The starting design was a 122-residue nanobody aimed at a Panacea domain-containing protein from Rheinheimera. It had no well-defined position on the target in the model, so none of its residues could be assigned a partner. All structures and binding effects here were inferred by computation, and none was observed experimentally.

Target sequence: MYSETRAAQMAAFMLQLHGGRMPYLKLIKLMYLAERKAMALWGESITGDSFVAMTRGPVLSQTYDLIKTGSRYPVEKGWEYYVKDEANHEVSLARAVDDDDFADLSLAETDILENIFSEFGAKDQWQLVDYTHDGNCPEWRDPDGSSLPIRPQDIFIALTNDVNKAAKLTDRYRENLQLKEQKRKIL

Starting nanobody: DVQLVESGGGSVQAGGSLRLSCAASGRTSSIGLMAWFRQAPGKEREFVVAIQLDDGFTSYADSVKGRFTISVDNAKDTVYLQMNSLKPEDTAVYYCAADNNEIIMLEAIDYWGLGTQVTVSS

A model of the two together, with the target as the first chain:
């Protein structure tokens, strides 16, 4: 199940690393790549978001909607608490942040965010789009002006180039999502 | 195929240190990640630490971060685990693991060593 609070904390973490403001297209690409890295390492999602291929590369679907339209059902310390719209297709931190603001993220998850930013943070949004188009994200296909779903198995096939290994990872991924959803319904 | 051979296990008092080694041989150029897992009696095998060989990125389990350090030799076919400030809870068989695709999920790890025992006395 999607977690707006975890997505907001990931976005805030990336924004603070970049000086508090960046193009939203850059932010969503960094978040996609971080999610992809978590899937590679643990076979799990950080936010529980779905993946979609758009003309400008892959995105986190619900996080992209938060960027474009804001939260329809705001939660305490959610997206708008941490992220605000700016001119020129940019987003910024809505408030100063410290370690307490990232309590929903594990140390291992913030290590991924730092690693992704270290590798990709100096690229502008168009260089990131090119990266996702140039065969580095084979799960992405040009949607011809619309959007196409990217299934978790498509990502695992891209990461492993091995259909059998990807199937095992996909099964574990679906099991972990199902367990997290059951825990939320009980609690 | 890749073969992994662990060494350096043993017994130590709480607060002590040990250094494990894992030597990879065979088709080692295909390895993207090397890792350590551990299994205590009656428990499931659990992740300890991993290192990605292309960029040196490390990921530590929370229970060992700050106490354990992973490193790799220049040829990238031997990984070391420096274990400091050892606790009785660290007692386990430690397994070296290697994966071609940088995956650390137990079910998908490509290669495993046979393990080396670490025992920490209180």
């Amino acid at each position: 199940m999607y977690s707006e609070t975890r997505a907001a904390q990931m976005a805030a973490f990336m924004l603070q690393l970049h000086g508090g403001r960046m193009p939203y297209l850059k932010l969503i690409k960094l978040m996609y790549l971080a999610e992809r890295k978590a899937m590679a390492l643990w076979g799990e999602s950080i936010t529980g978001d779905s993946f979609v291929a758009m003309t400008r590369g892959p995105v986190l679907s619900q996080t992209y909607d938060l960027i474009k339209t804001g939260s329809r059902y705001p939660v305490e310390k959610g997206w708008e608490y941490y992220v605000k719209d700016e001119a020129n297709h940019e987003v910024s931190l809505a408030r100063a942040v410290d370690d307490d603001d990232f309590a929903d993220l594990s140390l291992a998850e913030t290590d991924i965010l730092e690693n992704i930013f270290s590798e990709f943070g100096a690229k502008d949004q168009w260089q990131l789009v090119d990266y996702t188009h140039d065969g580095n994200c084979p799960e992405w296909r040009d949607p011809d002006g619309s959007s196409l779903p990217i299934r978790p198995q498509d990502i695992f096939i891209a990461l492993t180039n091995d259909v059998n290994k990807a199937a095992k990872l996909t099964d574990r991924y679906r099991e972990n999502l199902q367990l997290k959803e059951q825990k939320r319904k009980i609690l | 195929d890749v073969q992994l051979v662990e060494s350096g296990g043993g017994s130590v008092q709480a607060g002590g240190s040990l250094r494990l080694s894992c030597a990879a041989s065979g088709r080692t150029s295909s390895i993207g990640l090397m890792a350590w897992f551990r299994q205590a009696p009656g428990k499931e095998r659990e992740f300890v630490v991993a290192i990605q060989l292309d960029d040196g990125f490390t990921s530590y389990a929370d229970s060992v971060k700050g106490r354990f350090t992973i490193s790799v030799d220049n040829a990238k076919d031997t990984v070391y685990l420096q274990m400091n400030s050892l606790k009785p809870e660290d007692t386990a068989v430690y397994y070296c693991a290697a994966d071609n695709n940088e995956i650390i999920m137990l079910e998908a790890i490509d290669y495993w060593g046979l393990g080396t025992q670490v025992t920490v006395s209180s």

Numbering runs sequentially along each chain, without an antibody scheme. Mutations are always in the nanobody, and each round was compared with the reference, meaning the best design up to that point.

## Round 1: CDR2

The p.Asp55Phe + p.Ser59Asp pair replaced an acid with an aromatic ring and added an acid further along CDR2. Neither old residue had a known partner. Predicted binding got worse. The variant also lacked a reliable pose, so no contact explained the drop, and the start remained the reference.

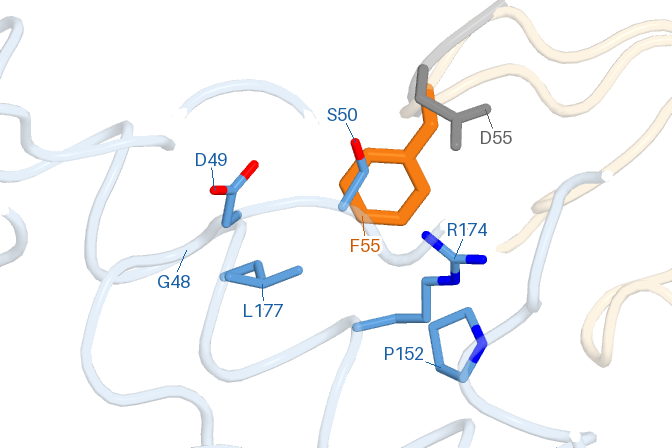
The p.Asp55Phe site near target Asp49, Arg174 and Leu177, with the old binder overlaid on the new pose (old side chain gray, new orange, target blue). Only one of the repeated predictions is pictured each time, with dashes for its possible hydrogen bonds; the text counts only contacts that most of the models share.

## Round 2: CDR2 and CDR3

Next came p.Ser59Gly + p.Asp99Leu + p.Ile103Gln + p.Glu107Asp, all at positions without established contacts. The set seemed to hurt modelled binding and was dropped. It removed a negative charge and made CDR2 more flexible, but the placement stayed too uncertain to blame either change.

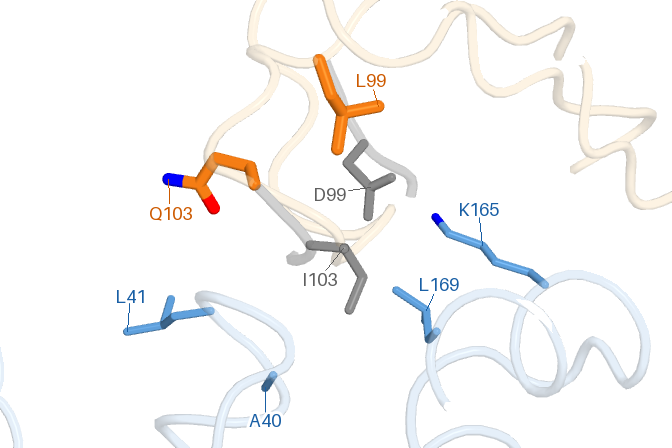
The p.Ile103Gln and p.Asp99Leu sites with target Ala40, Leu41, Lys165 and Leu169.

## Round 3: Late CDR3

In p.Ala108Pro + p.Asp110Ser, a small side chain and an acid, neither with a defined partner, gave way to proline and serine. Predicted affinity came out behind the reference. Proline restricts the backbone and might have suited this loop poorly, although no dependable pose emerged to test that idea.

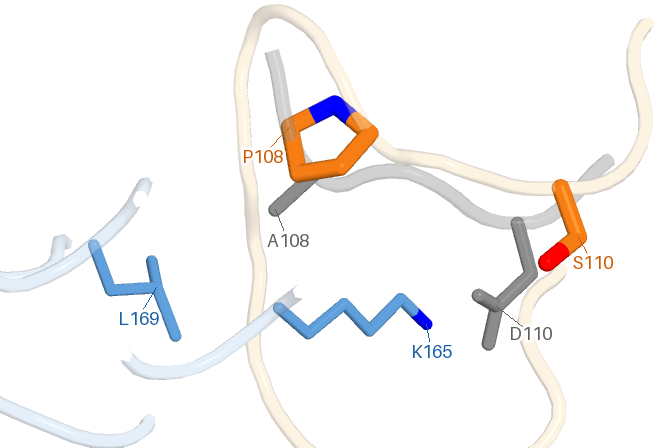
The p.Ala108Pro and p.Asp110Ser sites with target Lys165 and Leu169.

## Round 4: CDR1 and CDR3

The p.Leu33Tyr + p.Asp110Ser variant put a phenol in CDR1 and again removed the late CDR3 acid. What the old residues touched was unknown. Computed binding weakened, and the nanobody remained unplaced. Serine at 110 had now appeared in two losses, but never alone.

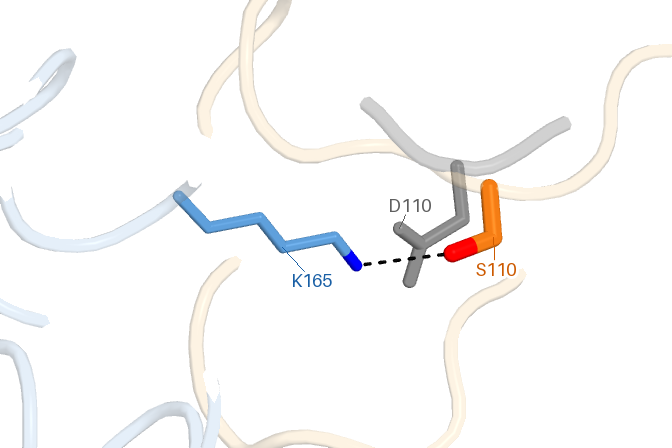
The p.Asp110Ser site beside target Lys165.

## Round 5: Larger side chains and charge

This round combined p.Ser59Leu + p.Asn101Leu + p.Ile104Lys + p.Asp110Tyr, adding greasy surface and shifting the charge toward positive at sites with no assigned contacts. The combination appeared to harm predicted binding. No trustworthy interface formed to show why, and it was discarded.

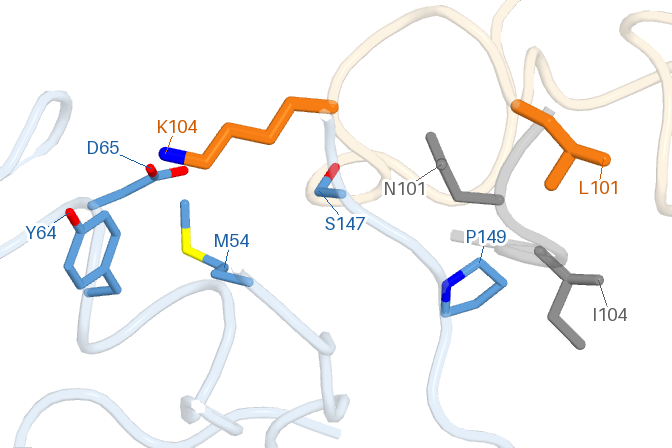
The p.Ile104Lys and p.Asn101Leu sites near target Met54, Tyr64 and Asp65, with the old binder overlaid on the new pose.

## Round 6: A lysine and small residues

With p.Asp55Lys + p.Ser59Gly + p.Ile103Thr + p.Ala108Ser, CDR2 had a charge reversed and CDR3 gained hydroxyl groups. The original residues had no identifiable partners. Expected affinity fell short of the reference. Hydroxyls are costly to bury without a hydrogen bond, but the pose was too uncertain to say whether that applied.

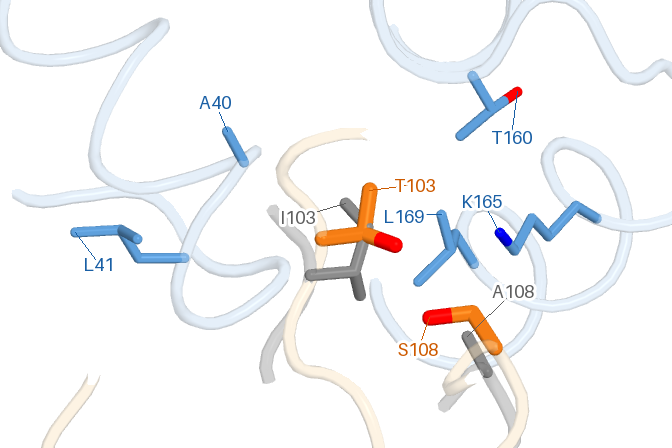
The p.Ile103Thr and p.Ala108Ser sites with target Leu41, Thr160, Lys165 and Leu169.

## Round 7: Neighbouring isoleucines

The p.Ile103Trp + p.Ile104Thr pair enlarged one CDR3 isoleucine and made the next smaller and more polar. Neither had a settled contact. Here, predicted binding declined. The big ring brought no definite docking position, and the pair was set aside.

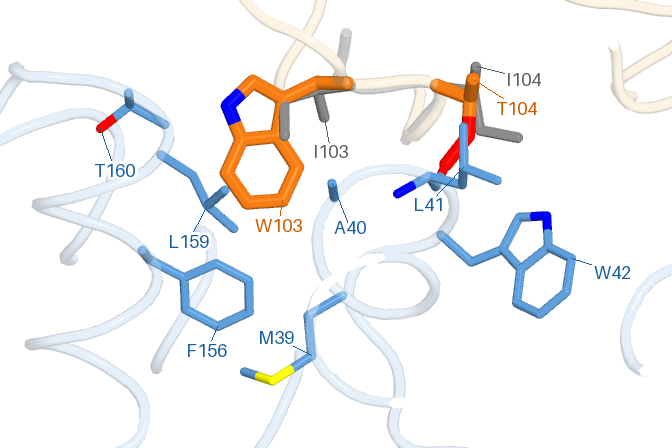
The p.Ile103Trp and p.Ile104Thr sites with target Leu41, Trp42, Phe156 and Leu159.

## Round 8: CDR3 acids

In p.Asp99Glu + p.Glu107Leu, one acid was lengthened and another became hydrophobic, both without known partners. The model suggested that this hurt binding. The complex was still unresolved, leaving the cause open and the reference unchanged.

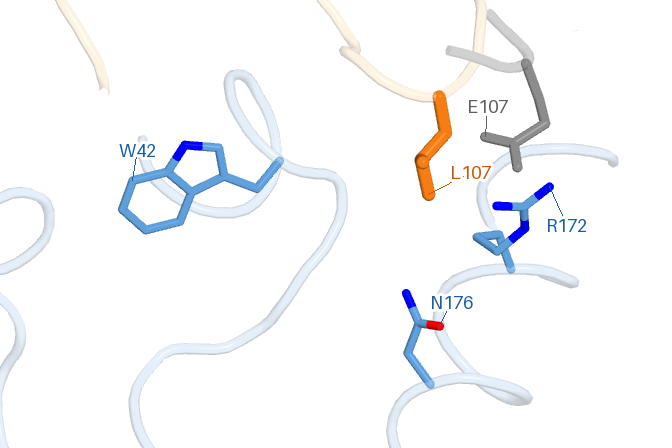
The p.Glu107Leu site with target Trp42, Arg172 and Asn176.

## Round 9: Positions 101 and 103

The p.Asn101Asp + p.Ile103Val variant turned an amide into an acid and trimmed a methylene group, again where no contacts were defined. Its computed affinity trailed the reference. Even these conservative swaps were not kept, and there was no credible pose to interpret.

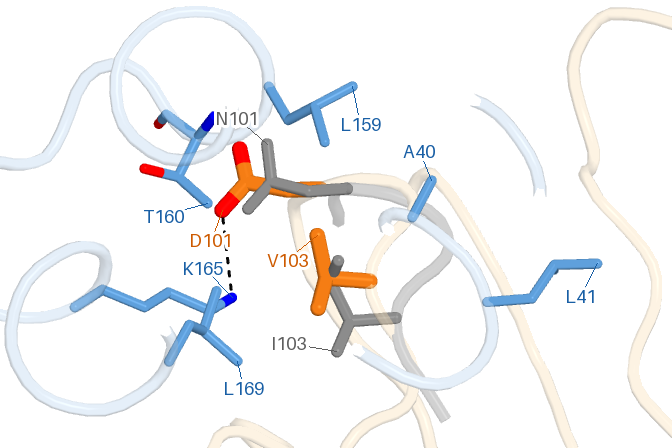
The p.Ile103Val and p.Asn101Asp sites with target Leu41, Thr160, Lys165 and Leu169.

## Round 10: Positions 101 and 104

The p.Asn101Asp + p.Ile104Val pair moved the trim to the next isoleucine, which likewise had no assigned partner. Binding was predicted to worsen, and the placement stayed uncertain. Aspartate at 101 was shared with round 9, making it a suspect, although either valine could have contributed. The start was still the reference.

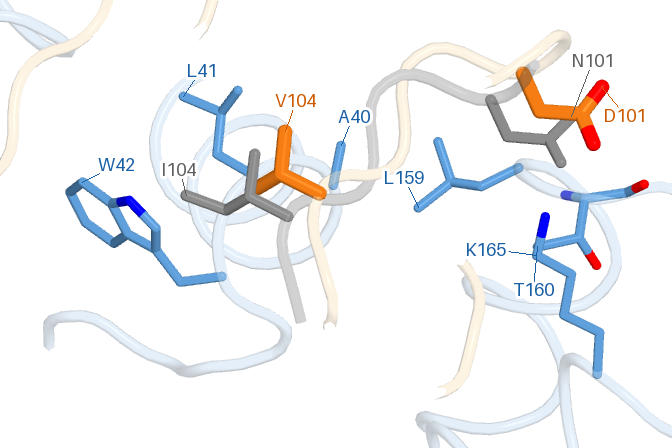
The p.Ile104Val and p.Asn101Asp sites with target Leu41, Trp42, Thr160 and Lys165.

## Round 11: Aromatics in CDR2 and CDR3

This round brought p.Phe57Trp + p.Ile104Gln + p.Met105Ile + p.Ala108Phe. None of the outgoing residues had a firm position against the target. The set seemed to help predicted binding and became the reference.

The nanobody now settled on a mostly helical surface. In CDR2, Trp57 lay against target Ile112 and Asn115. In CDR3, Gln104 rested on target Leu41 and made a backbone-to-backbone hydrogen bond with it. Ile105 met target Trp42 and Arg172, while Phe108 covered target Lys168 and Leu169.

Larger rings plausibly helped by burying more nonpolar surface, including the hydrocarbon stems of long charged side chains. The hydrogen bond at 104 did not need glutamine's amide, so any benefit there may have involved loop shape. No single mutation could be credited.

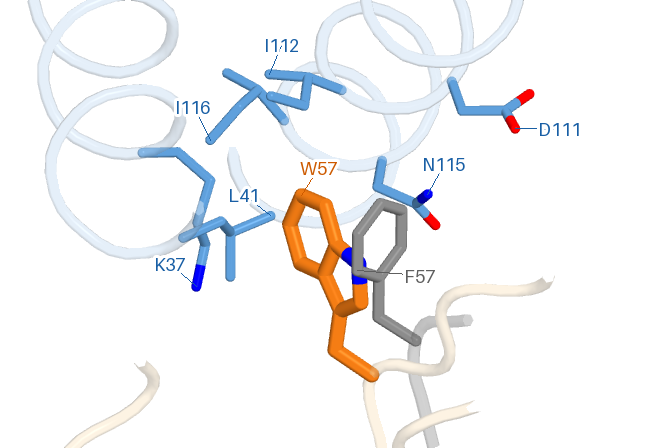
The p.Phe57Trp site with target Lys37, Leu41, Ile112 and Asn115.

## Round 12: Polar residues in CDR2

The mutations were p.Gln52Leu + p.Asp55Asn. Gln52 had hydrogen-bonded to target Lys37, and Asp55 had sat close to the similarly charged target Glu119. Predicted affinity came out ahead, and both were carried forward.

Leu52 leaned on target Leu41, while Asn55 only grazed target Glu119. Asparagine keeps roughly the shape of aspartate without its charge, so it probably relieved repulsion. The leucine contact may also have repaid the lost hydrogen bond, since exposed polar bonds compete with water. Their separate shares were unknown.

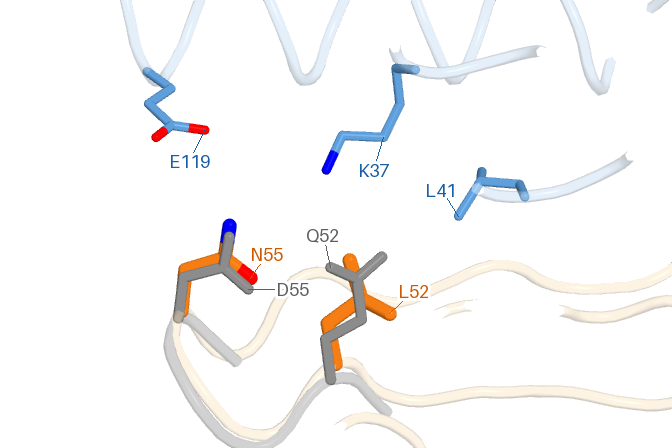
The p.Gln52Leu and p.Asp55Asn sites with target Lys37, Leu41 and Glu119.

## Round 13: Early CDR3

Next was p.Asp99Lys + p.Asn101Tyr + p.Glu102Asp + p.Ile103Pro. Asp99 had formed a salt bridge with target Lys165, and Asn101 had hydrogen-bonded to that lysine while touching target Thr160. Glu102 had paired with target Lys37, and Ile103 had rested on target Leu169. With these mutations, modelled binding got far worse, so the round 12 design stayed.

The defined pose disappeared. Lysine at 99 would have faced another positive charge, and the shorter acid at 102 may not have reached its partner. Tyrosine's bulk and proline's rigidity could also have distorted the loop. Any of these might have contributed.

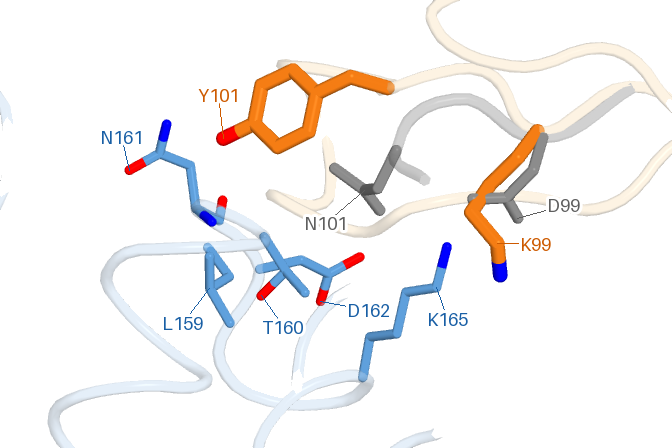
The p.Asn101Tyr and p.Asp99Lys sites near target Thr160, Asp162 and Lys165, with the variant overlaid on the earlier pose.

## Round 14: Starting residues revisited

The p.Asn55Asp + p.Trp57Phe + p.Gln104Ile + p.Phe108Ala set restored four original residues. Asn55 had been just within reach of target Glu119. Trp57 had covered target Lys37, Leu41, Ile112 and Asn115, hydrogen-bonding to the last. Gln104 had held target Leu41 through packing and its backbone bond, and Phe108 had lain across target Lys165, Lys168 and Leu169. The reversions appeared to damage predicted binding severely and were rejected.

The nanobody lost its clear placement, so the retained Leu52 and Ile105 were not enough to hold it. Reduced aromatic surface and renewed repulsion near target Glu119 were plausible causes, though neither was isolated.

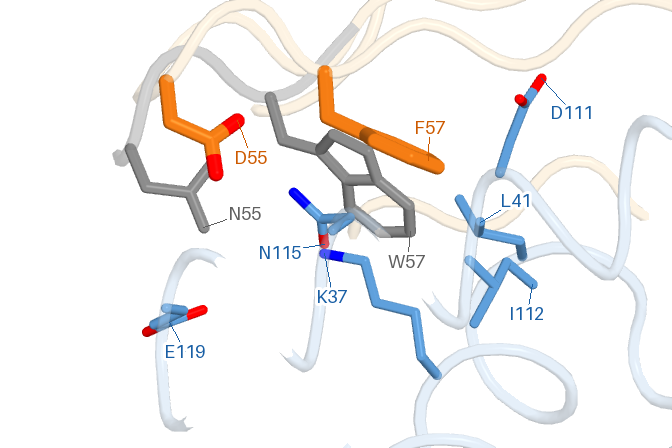
The p.Trp57Phe and p.Asn55Asp sites with target Lys37, Leu41, Ile112, Asn115 and Glu119.

## Round 15: Positions 101 and 105

In p.Asn101Thr + p.Ile105Trp, the first mutation replaced the asparagine that touched target Thr160 and bonded to target Lys165. The second enlarged the isoleucine lying against target Trp42 and Arg172. Expected affinity came out far behind the reference, and the pair was dropped.

No reliable pose survived. Tryptophan may have been too bulky for the space isoleucine filled, but this round alone could not separate that from the change at 101.

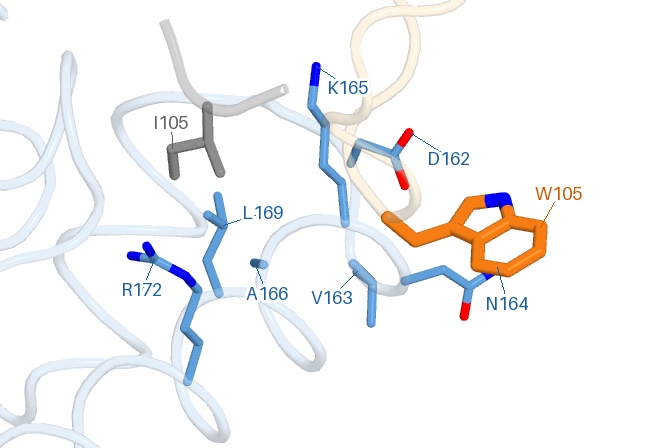
The p.Ile105Trp site near target Lys165, Leu169 and Arg172, with the variant overlaid on the earlier pose.

## Round 16: CDR1 and position 101

The p.Met34Val + p.Asn101Thr pair changed a CDR1 methionine that had no persistent target contact, along with the asparagine contacting target Thr160 and Lys165. Predicted binding improved, and this became the reference.

Thr101 still touched target Thr160 but lacked the bond to target Lys165, which gained a backbone hydrogen bond with the nanobody's Phe108. Val34 made no steady contact either, so any effect was presumably indirect, perhaps through loop support. The contacts did not fully explain the gain. Threonine's acceptability here made Trp105 the likelier problem in round 15, although residue 34 also differed.

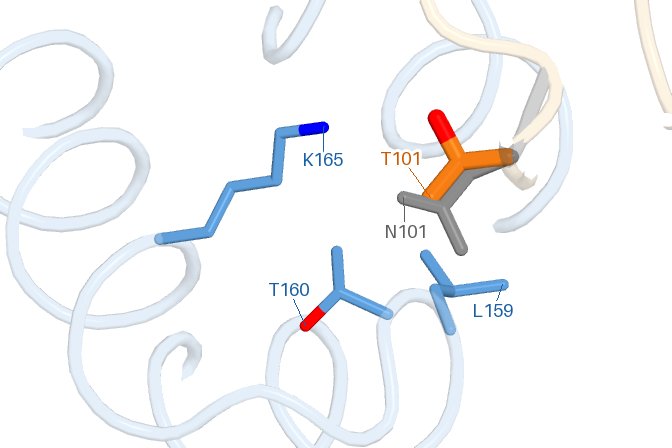
The p.Asn101Thr site with target Leu159, Thr160 and Lys165.

## The design and its target

The round 16 design was the best overall. Its predicted binding was far better than the start's, with moderate confidence in the interface.

Final nanobody: DVQLVESGGGSVQAGGSLRLSCAASGRTSSIGLVAWFRQAPGKEREFVVAILLDNGWTSYADSVKGRFTISVDNAKDTVYLQMNSLKPEDTAVYYCAADNTEIQILEFIDYWGLGTQVTVSS

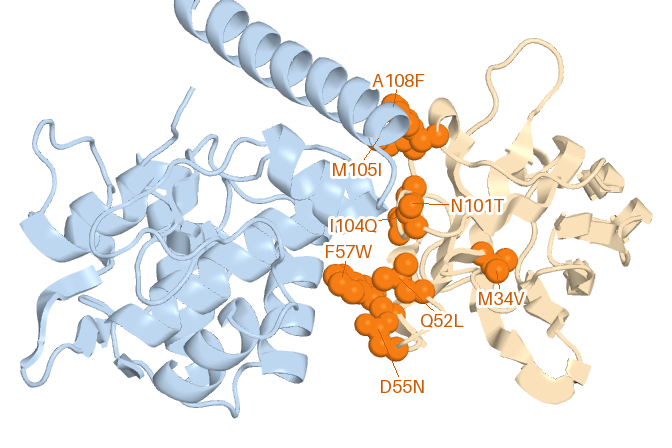
The whole final complex, with the target pale blue, the nanobody pale orange and side chains differing from the start shown as orange spheres.

The predictions favored nonpolar packing in two neighbouring areas. In CDR2, this meant leucine at 52 and a broad tryptophan at 57, meeting target Leu41 and, for the ring, Lys37, Ile112 and Asn115. In CDR3, it meant isoleucine at 103 against target Leu169, isoleucine at 105 against target Trp42 and Arg172, and phenylalanine at 108 across target Lys165, Lys168, Leu169 and Arg172. Gln104 supplied a backbone bond to target Leu41, and compact Thr101 fitted beside target Thr160.

Complementary charges completed the modelled interface. The nanobody's Asp99 and Asp110 paired with target Lys165, its Glu102 with target Lys37, and its framework Lys65 with target Asp111.

The predictions argued against an acid at 55 near target Glu119, a positive charge at 99, bulky rings at 101 or 105, proline in CDR3, and shrinking the aromatics at 57 and 108. Every round changed several residues together, so these preferences remained inferences from combinations.